Student: The target is a YokE-like PH domain-containing protein from Macrococcus: MGQFRKISSEELFPTEQLGPEIEGTVLFPTPNGMSELQGAYIATSERLFMNVDMGERVYERVVGMHEIHGAASEEDTLTITFDIGPIKMVNLNIEDLRVFTDFLQSYIK

The starting antibody Fv is: VH: QVQLVQSGAEVKKPGASVKVSCKAFGYIPFFNTIHWVRQAPGQGLEWVGWIFIASGRTNYAQKFQGRVTMTRDTSISTAYMELSRLRSDDTAVYYCARESDRGSWLEIWGQGTMVTVSS VL: DIQMTQSPSSVSASVGDRVTIACRASESIGLALNWYQQRPGKAPQLLIYAASRLGSGVPSRFSGSGSGTDFTLTINSLQPEDFATYYCQQSYRKPYTFGGGTKLEIK

Predicted complex (target, then binder):
């Protein structure tokens, strides 16, 4: 899958500001162990939109900023800590990573 | 096409424990989180908690903290909820439900398991 | 915890009627409001998610609206299978609380 969907304006709250996007490899725990999946995250002032290419379909998940417990970067890796635990995205463009991480950190508590 | 099939009805005495199973058939989702929701006779729905199947991480409503344990066995695609120190007001139908891949709404529900606690 | 208040608690209506059910959250939950239908003796079924999005296979006579704290479920042209209990649920912040339910009965 080469193209992940965009967020339509109808999906945003009136006060919600669209923020940066980032693409990379998501390291996701599954019942069968760790999987490497191509994905793209879109951040807004209130939510994180997670898109993951599972081959036969693209999965979309929306998480509120209030449900994110931390965001950090190291080298070309983004780690976001959710209720379900830390999830890493690797092989990231460094400038995109810096912009994305700064944005996340400004809106999570 | 996912289906959740729960274990059969249980009758327990106060002070006992019950363990309800919830077996999943079909597609394994990206975000495989199983919620447990109960419904006392003639009453509304009450959220008990969830378990994230991949890691076994759980979250329980405070009311049940210390009495509920949610576990899973990934080799047979089964989630479990165990409720201990049962009392008569734990009498309810207990549902498992699978969270959507796209957000925290419950797309697929099991058929429910009636747990009756009586002396 | 976020409290969810449904009104009315019950309603009597006839086949073909239009029914509106309200759900109010004790604090803003954005669009994180879901509706479930429970027919007598059956498990709940997802009806609407994200305030206004229809669940898979849900007929278009169902619609949802609202944001923040005030939400509405509307059923246009009631059918015999719509006589059930309807629950709202917030999925904004755990515990993911439900409303008290609205029982829709045949008149």
């Amino acid at each position: 899958m080469g193209q992940f969907r965009k967020i339509s304006s109808e999906e945003l709250f009136p006060t919600e500001q669209l923020g940066p996007e980032i693409e990379g490899t998501v390291l996701f725990p599954t019942p069968n162990g760790m999987s490497e999946l191509q994905g793209a995250y879109i951040a807004t002032s209130e939510r994180l939109f997670m898109n993951v290419d599972m081959g036969e379909r693209v999965y979309e998940r929306v998480v509120g900023m209030h449900e994110i417990h931390g965001a950090a970067s190291e080298e070309d890796t983004l780690t976001i800590t959710f209720d379900i635990g830390p999830i890493k995205m690797v092989n990231l463009n460094i400038e995109d990573l810096r912009v994305f991480t700064d944005f996340l950190q400004s809106y999570i508590k | 096409q996912v289906q959740l099939v729960q274990s059969g009805a249980e009758v327990k005495k106060p002070g006992a424990s019950v363990k309800v199973s919830c077996k999943a058939f079909g597609y394994i989702p990206f975000f495989n989180t199983i919620h447990w929701v109960r419904q006392a006779p003639g009453q509304g729905l009450e959220w008990v908690g969830w378990i994230f199947i991949a890691s076994g991480r759980t979250n329980y409503a405070q009311k049940f903290q210390g009495r509920v344990t949610m576990t899973r066995d990934t080799s047979i695609s089964t989630a479990y909820m165990e409720l201990s120190r049962l009392r008569s007001d734990d009498t309810a139908v207990y549902y498992c439900a699978r969270e959507s891949d796209r957000g925290s709404w419950l797309e697929i529900w099991g058929q429910g398991t009636m747990v009756t606690v009586s002396s | 915890d976020i409290q969810m208040t449904q009104s009315p608690s019950s309603v009597s209506a006839s086949v073909g009627d239009r029914v509106t059910i309200a759900c109010r959250a004790s604090e803003s939950i954005g669009l994180a409001l879901n509706w479930y239908q429970q027919r007598p003796g059956k498990a709940p079924q997802l009806l609407i998610y994200a305030a206004s999005r229809l669940g898979s296979g849900v007929p278009s006579r169902f619609s949802g609206s609202g944001s923040g704290t005030d939400f509405t479920l509307t059923i246009n042209s009631l059918q015999p299978e719509d006589f059930a209990t309807y629950y709202c649920q917030q999925s904004y912040r755990k515990p993911y609380t439900f409303g008290g339910g609205t029982k829709l009965e045949i008149k």

Tutor: Every structure and binding effect here is predicted by computation, not measured.

Student: Numbering each chain sequentially, with H: for heavy, L: for light and target residues unprefixed, how would you describe the impact of H:p.Asn32Ser, H:p.Arg57Lys and L:p.Ala32Val on binding?

Tutor: Positive, by prediction, so this becomes the working design. The larger L:Val32 reaches His66, where alanine has no steady contact. H:Lys57 keeps arginine's hydrogen bond to the Asp83 backbone and its packing against Ile84, but loses the Ile84 backbone bond and the Gly85 contact. Neither H:Asn32 nor H:Ser32 engages the target. The added packing may help, but the pose also shifts, so no single substitution earns the credit.

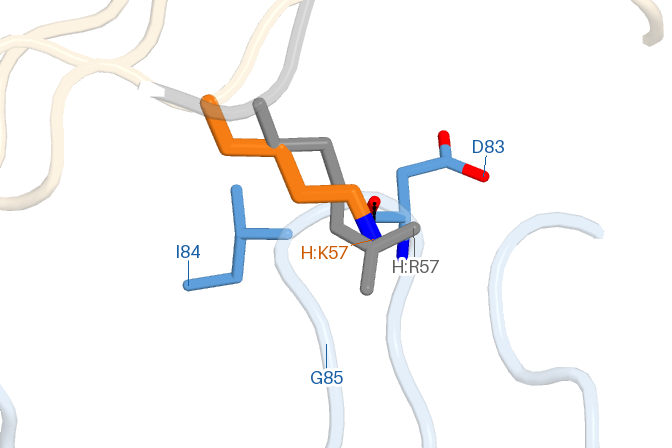
H:p.Arg57Lys beside Asp83, Ile84 and Gly85, with the old side chain gray, the new orange and target residues blue. Dashes in these pictures mark polar contacts in a single prediction; some don't hold up in repeat predictions, and the text doesn't count them.

Student: Is the variant with H:p.Tyr27Trp and H:p.Lys57Asp affinity-enhancing, affinity-reducing or neutral?

Tutor: Affinity-reducing, as modelled. H:Trp27 rests against Arg57 as tyrosine does, but H:Asp57 loses the Asp83 backbone bond and only grazes Ile84. A short, negative side chain probably suits that acidic neighbor poorly.

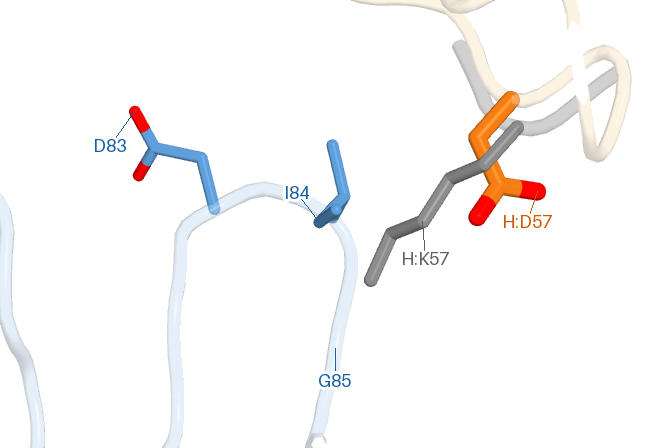
H:p.Lys57Asp beside Asp83, Ile84 and Gly85.

Student: Are H:p.Ala54Phe, H:p.Asp101Glu and H:p.Gly103Ser harmful or helpful to the complex?

Tutor: Very harmful, the prediction says. H:Phe54 presses on Pro29, which alanine only brushes, and H:Ser103 adds a backbone hydrogen bond to Arg61. H:Glu101 trades aspartate's Tyr59 and Val62 contacts for a salt bridge with Arg57. Meanwhile H:Phe31 loses Met54 and its bond to Arg61, and H:Phe52 loses Phe28, which may outweigh the gains.

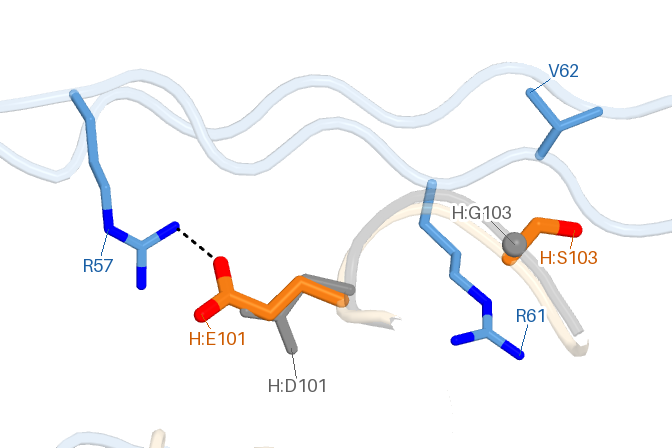
H:p.Asp101Glu and H:p.Gly103Ser near Arg57, Arg61 and Val62, with the old binder laid onto the new pose.

Student: Is a variant with H:p.Tyr27Gln, H:p.Asp101Phe and L:p.Leu31His worth synthesizing for tighter binding?

Tutor: Probably not; predicted binding is about unchanged, so the working design stays. H:Gln27 loosens the Arg57 contact, while L:His31 still meets Phe13. H:Phe101 lies against Arg61 instead of Tyr59 and keeps the backbone bond to Val62, which suggests aspartate itself is dispensable.

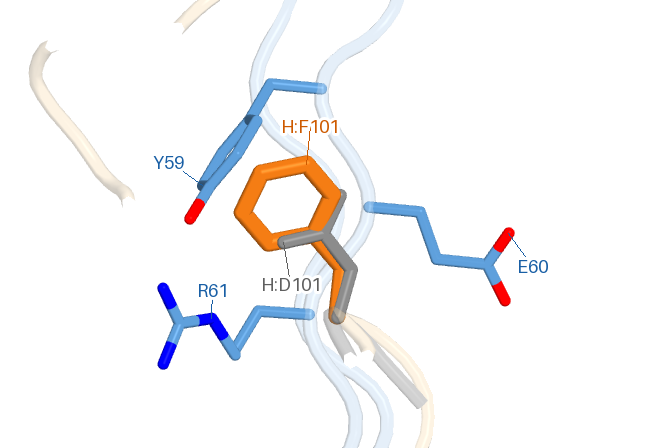
H:p.Asp101Phe beside Tyr59, Glu60 and Arg61.

Student: Are H:p.Arg102Met and L:p.Tyr92His likely to make the binder stickier?

Tutor: No, little change is expected, and neither is kept. H:Met102 sits more snugly against Val62 than arginine does, and L:His92 preserves the packing with His66, so another ring seems acceptable there.

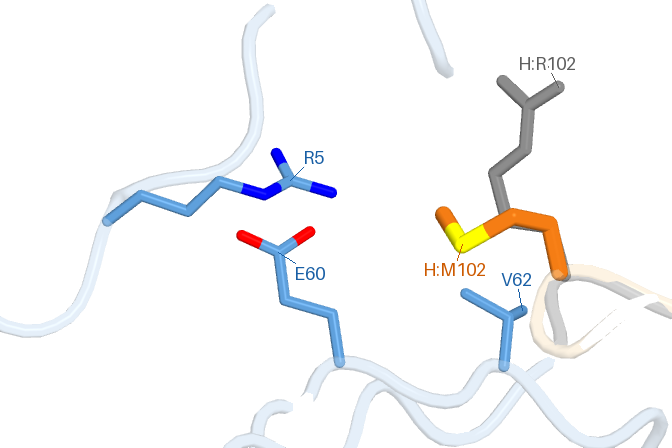
H:p.Arg102Met beside Arg5, Glu60 and Val62.

Student: What is the impact of H:p.Asp101Leu, H:p.Arg102Gly and H:p.Ser104Gly?

Tutor: Strongly negative, by prediction, with a pose too uncertain to read new contacts from. In the working design, H:Asp101 hydrogen-bonds to Tyr59 and Val62, and H:Ser104 to Glu67. The added glycines may leave CDR-H3 too flexible to hold its shape.

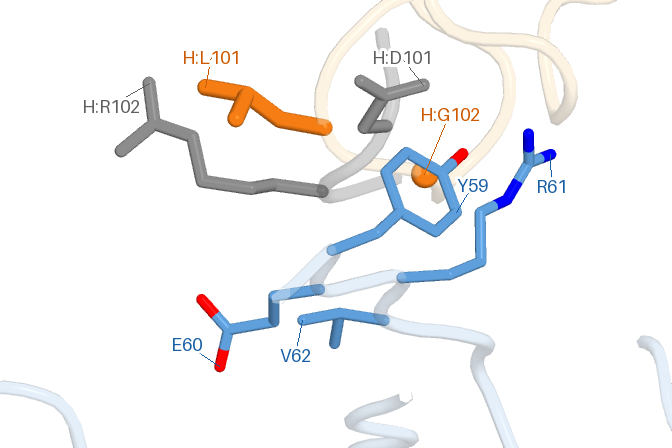
H:p.Asp101Leu and H:p.Arg102Gly near Tyr59 through Val62, with the variant laid onto the earlier pose.

Student: How would you classify L:p.Arg53His with L:p.Lys94Tyr?

Tutor: Sharply affinity-reducing, as computed. L:His53 retains the Phe13 contact. L:Tyr94 touches and hydrogen-bonds to Asp83, but cannot form lysine's salt bridge. Losing that charge pair is a plausible cause, though this round cannot separate the substitutions.

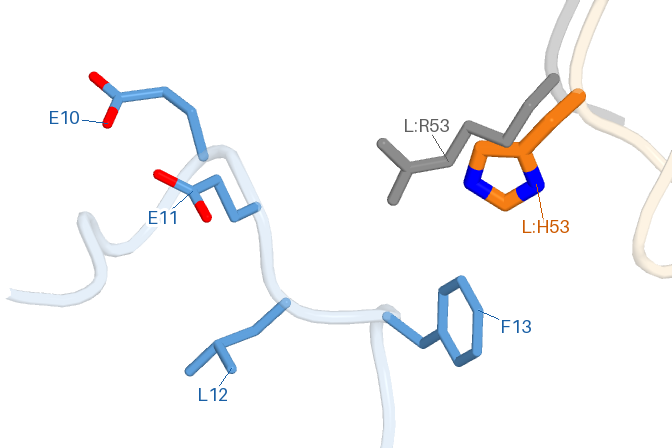
L:p.Arg53His beside Glu10, Glu11, Leu12 and Phe13.

Student: Are H:p.Tyr27Val, L:p.Arg53Gln and L:p.Tyr92Ala harmful or helpful?

Tutor: Harmful, in the prediction. H:Val27 no longer reaches Arg57, and L:Ala92 scarcely meets His66. L:Gln53 stays on Phe13, although L:Leu31 slips off it. The smaller side chains probably leave bare some surface that the tyrosines cover.

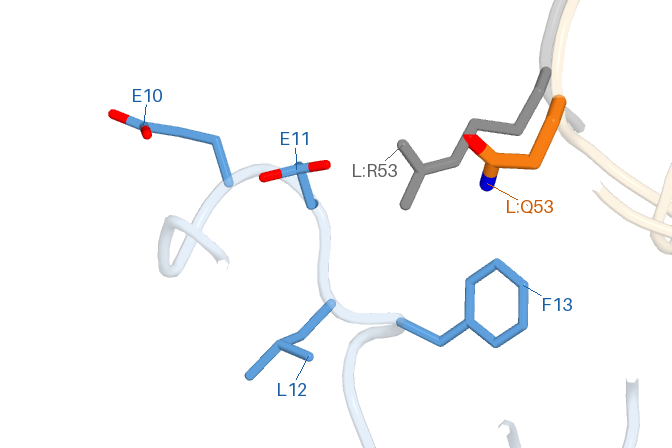
L:p.Arg53Gln beside Glu10, Glu11, Leu12 and Phe13.

Student: Is H:p.Thr33Ile with H:p.Phe52Tyr worth synthesizing?

Tutor: Likely yes; predicted binding improves, and both join the working design. H:Thr33 only skims Arg61, whereas H:Ile33 settles against Ile84. H:Tyr52 keeps Ile84 while giving up Phe28. More hydrophobic cover around Ile84 may explain the gain.

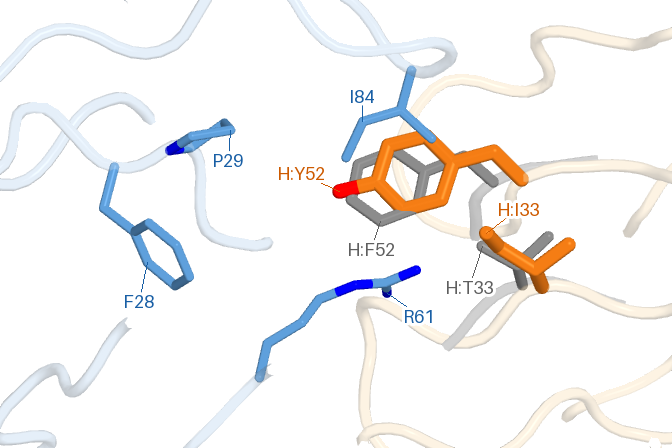
H:p.Phe52Tyr and H:p.Thr33Ile near Phe28, Pro29, Arg61 and Ile84.

Student: Would H:p.Tyr27Gly, H:p.Phe31Ile and L:p.Tyr92Val make it stickier?

Tutor: No, it is expected to be far less sticky. H:Gly27 loses tyrosine's hydrogen bond to Arg57. H:Ile31 still meets Phe28 and Tyr59 but drops the backbone bond to Arg61, and L:Val92 remains against His66. Branched side chains may fit these aromatic partners less well than flat rings.

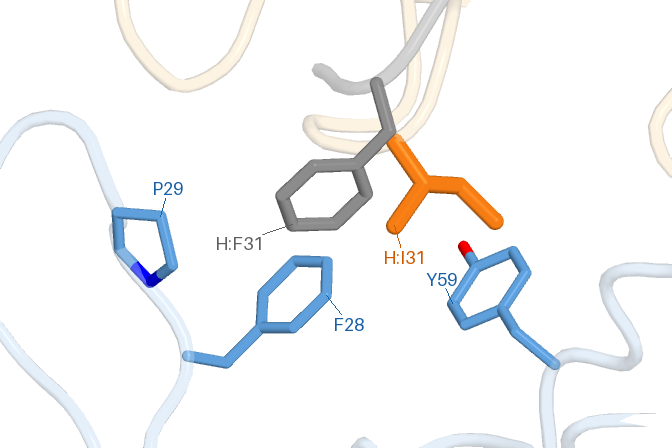
H:p.Phe31Ile beside Phe28, Pro29 and Tyr59.

Student: How would you describe the impact of H:p.Phe30Leu, H:p.Phe31Ile and H:p.Lys57Asn?

Tutor: Very negative, as modelled. H:Leu30 holds Thr30 and Pro31 but loses Pro29. H:Ile31 touches Arg61 without the backbone bond. H:Asn57 bonds to the backbone of Ile84 instead of Asp83 and loses lysine's packing. H:Ile31 again accompanies a large drop, hinting that the ring matters, though neither round isolates it.

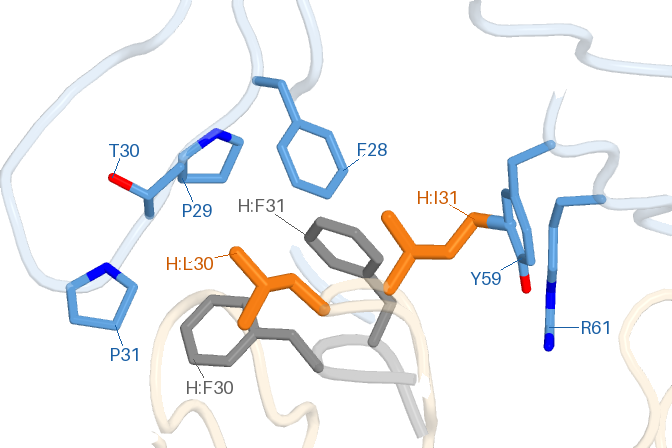
H:p.Phe31Ile and H:p.Phe30Leu near Phe28 through Pro31, Tyr59 and Arg61.

Student: How would you classify H:p.Ser104Tyr, L:p.Leu31Tyr and L:p.Tyr92Ser together?

Tutor: Strongly affinity-reducing, by prediction. H:Tyr104 brushes more residues than serine without settling on any, and L:Tyr31 extends from Phe13 to Pro14. L:Ser92 nearly loses His66, and H:Phe31 loses its Arg61 bond. Uncovering His66 may contribute, as may poorly accommodated bulk.

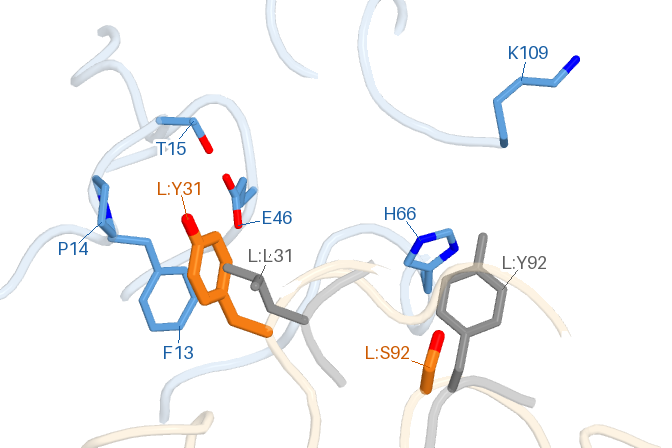
L:p.Leu31Tyr and L:p.Tyr92Ser near Phe13, Pro14, Glu46 and His66.

Student: Are H:p.Ile33Gly and H:p.Tyr52Ile harmful or helpful?

Tutor: Very harmful, as computed. H:Ile52 still reaches Ile84, but H:Gly33 has no side chain to do so, and H:Asp101 loses Tyr59. This fits the idea that Ile84 needs substantial side chains around it.

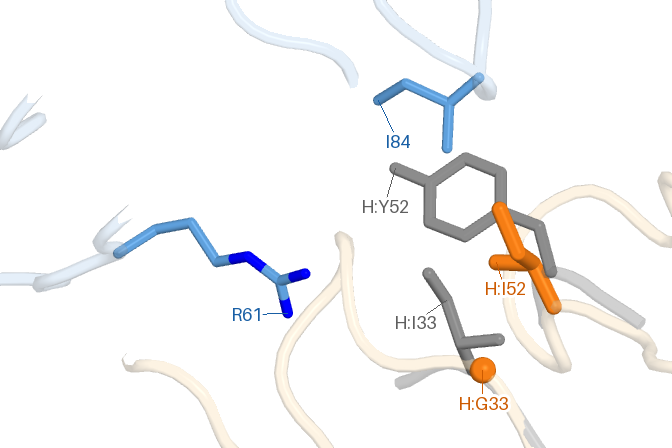
H:p.Tyr52Ile and H:p.Ile33Gly near Arg61 and Ile84.

Student: Is H:p.Ile28Asp with H:p.Glu99Gln worth making?

Tutor: Likely yes; modelled binding improves, and both are carried forward. Neither H:Ile28 nor H:Asp28 has a steady target contact here. H:Gln99 gives up glutamate's salt bridge with Arg61, and CDR-H3 also loses packing against Tyr59 and Val62. The contacts do not explain this gain.

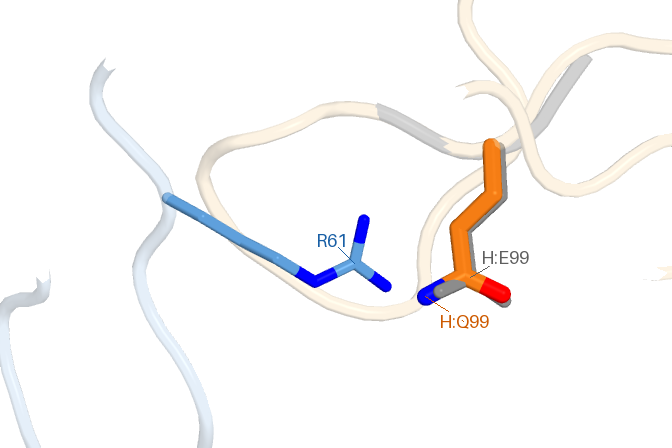
H:p.Glu99Gln beside Arg61.

Student: Are H:p.Asp101Glu, H:p.Arg102Val and L:p.Arg53Ile likely to make it stickier?

Tutor: No, much less sticky is the prediction. H:Glu101 keeps the Val62 backbone bond, and H:Val102 gains packing there. But L:Ile53 hardly reaches Phe13 and cannot donate arginine's hydrogen bonds to the Glu10 and Leu12 backbones. That loss is a likely contributor, though H:Glu101 also appears in an earlier large drop.

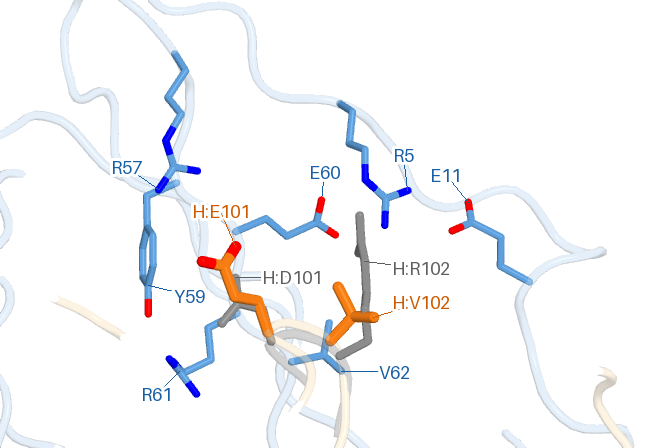
H:p.Asp101Glu and H:p.Arg102Val near Arg57 and Tyr59 through Val62.

Student: What is the impact of H:p.Pro29Phe, H:p.Ser55Thr and L:p.Leu31Ile?

Tutor: Positive, by prediction, and all enter the working design. H:Thr55, a methyl larger than serine, gains packing against the target's Pro29. L:Ile31 keeps Phe13, and H:Phe29, like the proline it replaces, has no steady contact. Elsewhere, H:Asp28 forms a salt bridge with Arg57, H:Trp50 meets Ile84 and H:Ala54 meets Pro29, so the loops may be seated better.

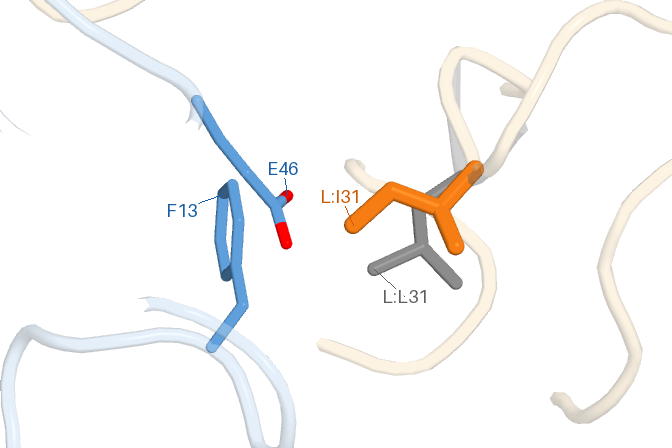
L:p.Leu31Ile beside Phe13 and Glu46.

Student: Which design is best overall?

Tutor: This one, with a confidently modelled interface and far better predicted binding than the start. It carries H:p.Ile28Asp, H:p.Pro29Phe, H:p.Asn32Ser, H:p.Thr33Ile, H:p.Phe52Tyr, H:p.Ser55Thr, H:p.Arg57Lys, H:p.Glu99Gln, L:p.Leu31Ile and L:p.Ala32Val.

Its sequence is: VH: QVQLVQSGAEVKKPGASVKVSCKAFGYDFFFSIIHWVRQAPGQGLEWVGWIYIATGKTNYAQKFQGRVTMTRDTSISTAYMELSRLRSDDTAVYYCARQSDRGSWLEIWGQGTMVTVSS VL: DIQMTQSPSSVSASVGDRVTIACRASESIGIVLNWYQQRPGKAPQLLIYAASRLGSGVPSRFSGSGSGTDFTLTINSLQPEDFATYYCQQSYRKPYTFGGGTKLEIK

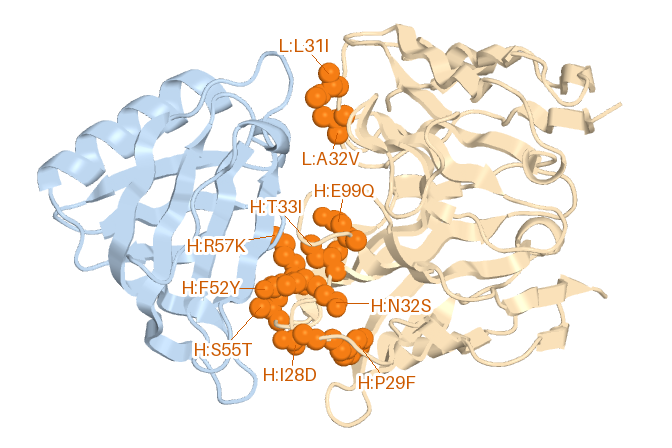
The final complex, with the target pale blue, the binder pale orange and side chains differing from the start as orange spheres.

Student: What does this target want from a binder?

Tutor: The substitutions come in groups, so each preference is an inference. The predictions favor covering its nonpolar patches: aromatic H:Phe30 on Pro29 through Pro31, aromatic H:Phe31 on Phe28, Met54 and Tyr59, and bulky H:Ile33, H:Trp50 and H:Tyr52 around Ile84. Small H:Ala54 and H:Thr55 suit Pro29, aliphatic L:Ile31 suits Phe13, and His66 takes L:Val32 plus a ring such as L:Tyr92.

They also favor polar anchors: positive H:Lys57 and L:Lys94 at Asp83, L:Arg53 at the Glu10 and Leu12 backbones, negative H:Asp28 at Arg57, and the H:Asp101 backbone paired with Val62. They disfavor an acid in place of H:Lys57, replacing L:Arg53, stripping the rings from H:Phe31 or L:Tyr92, and swapping contact residues for glycine.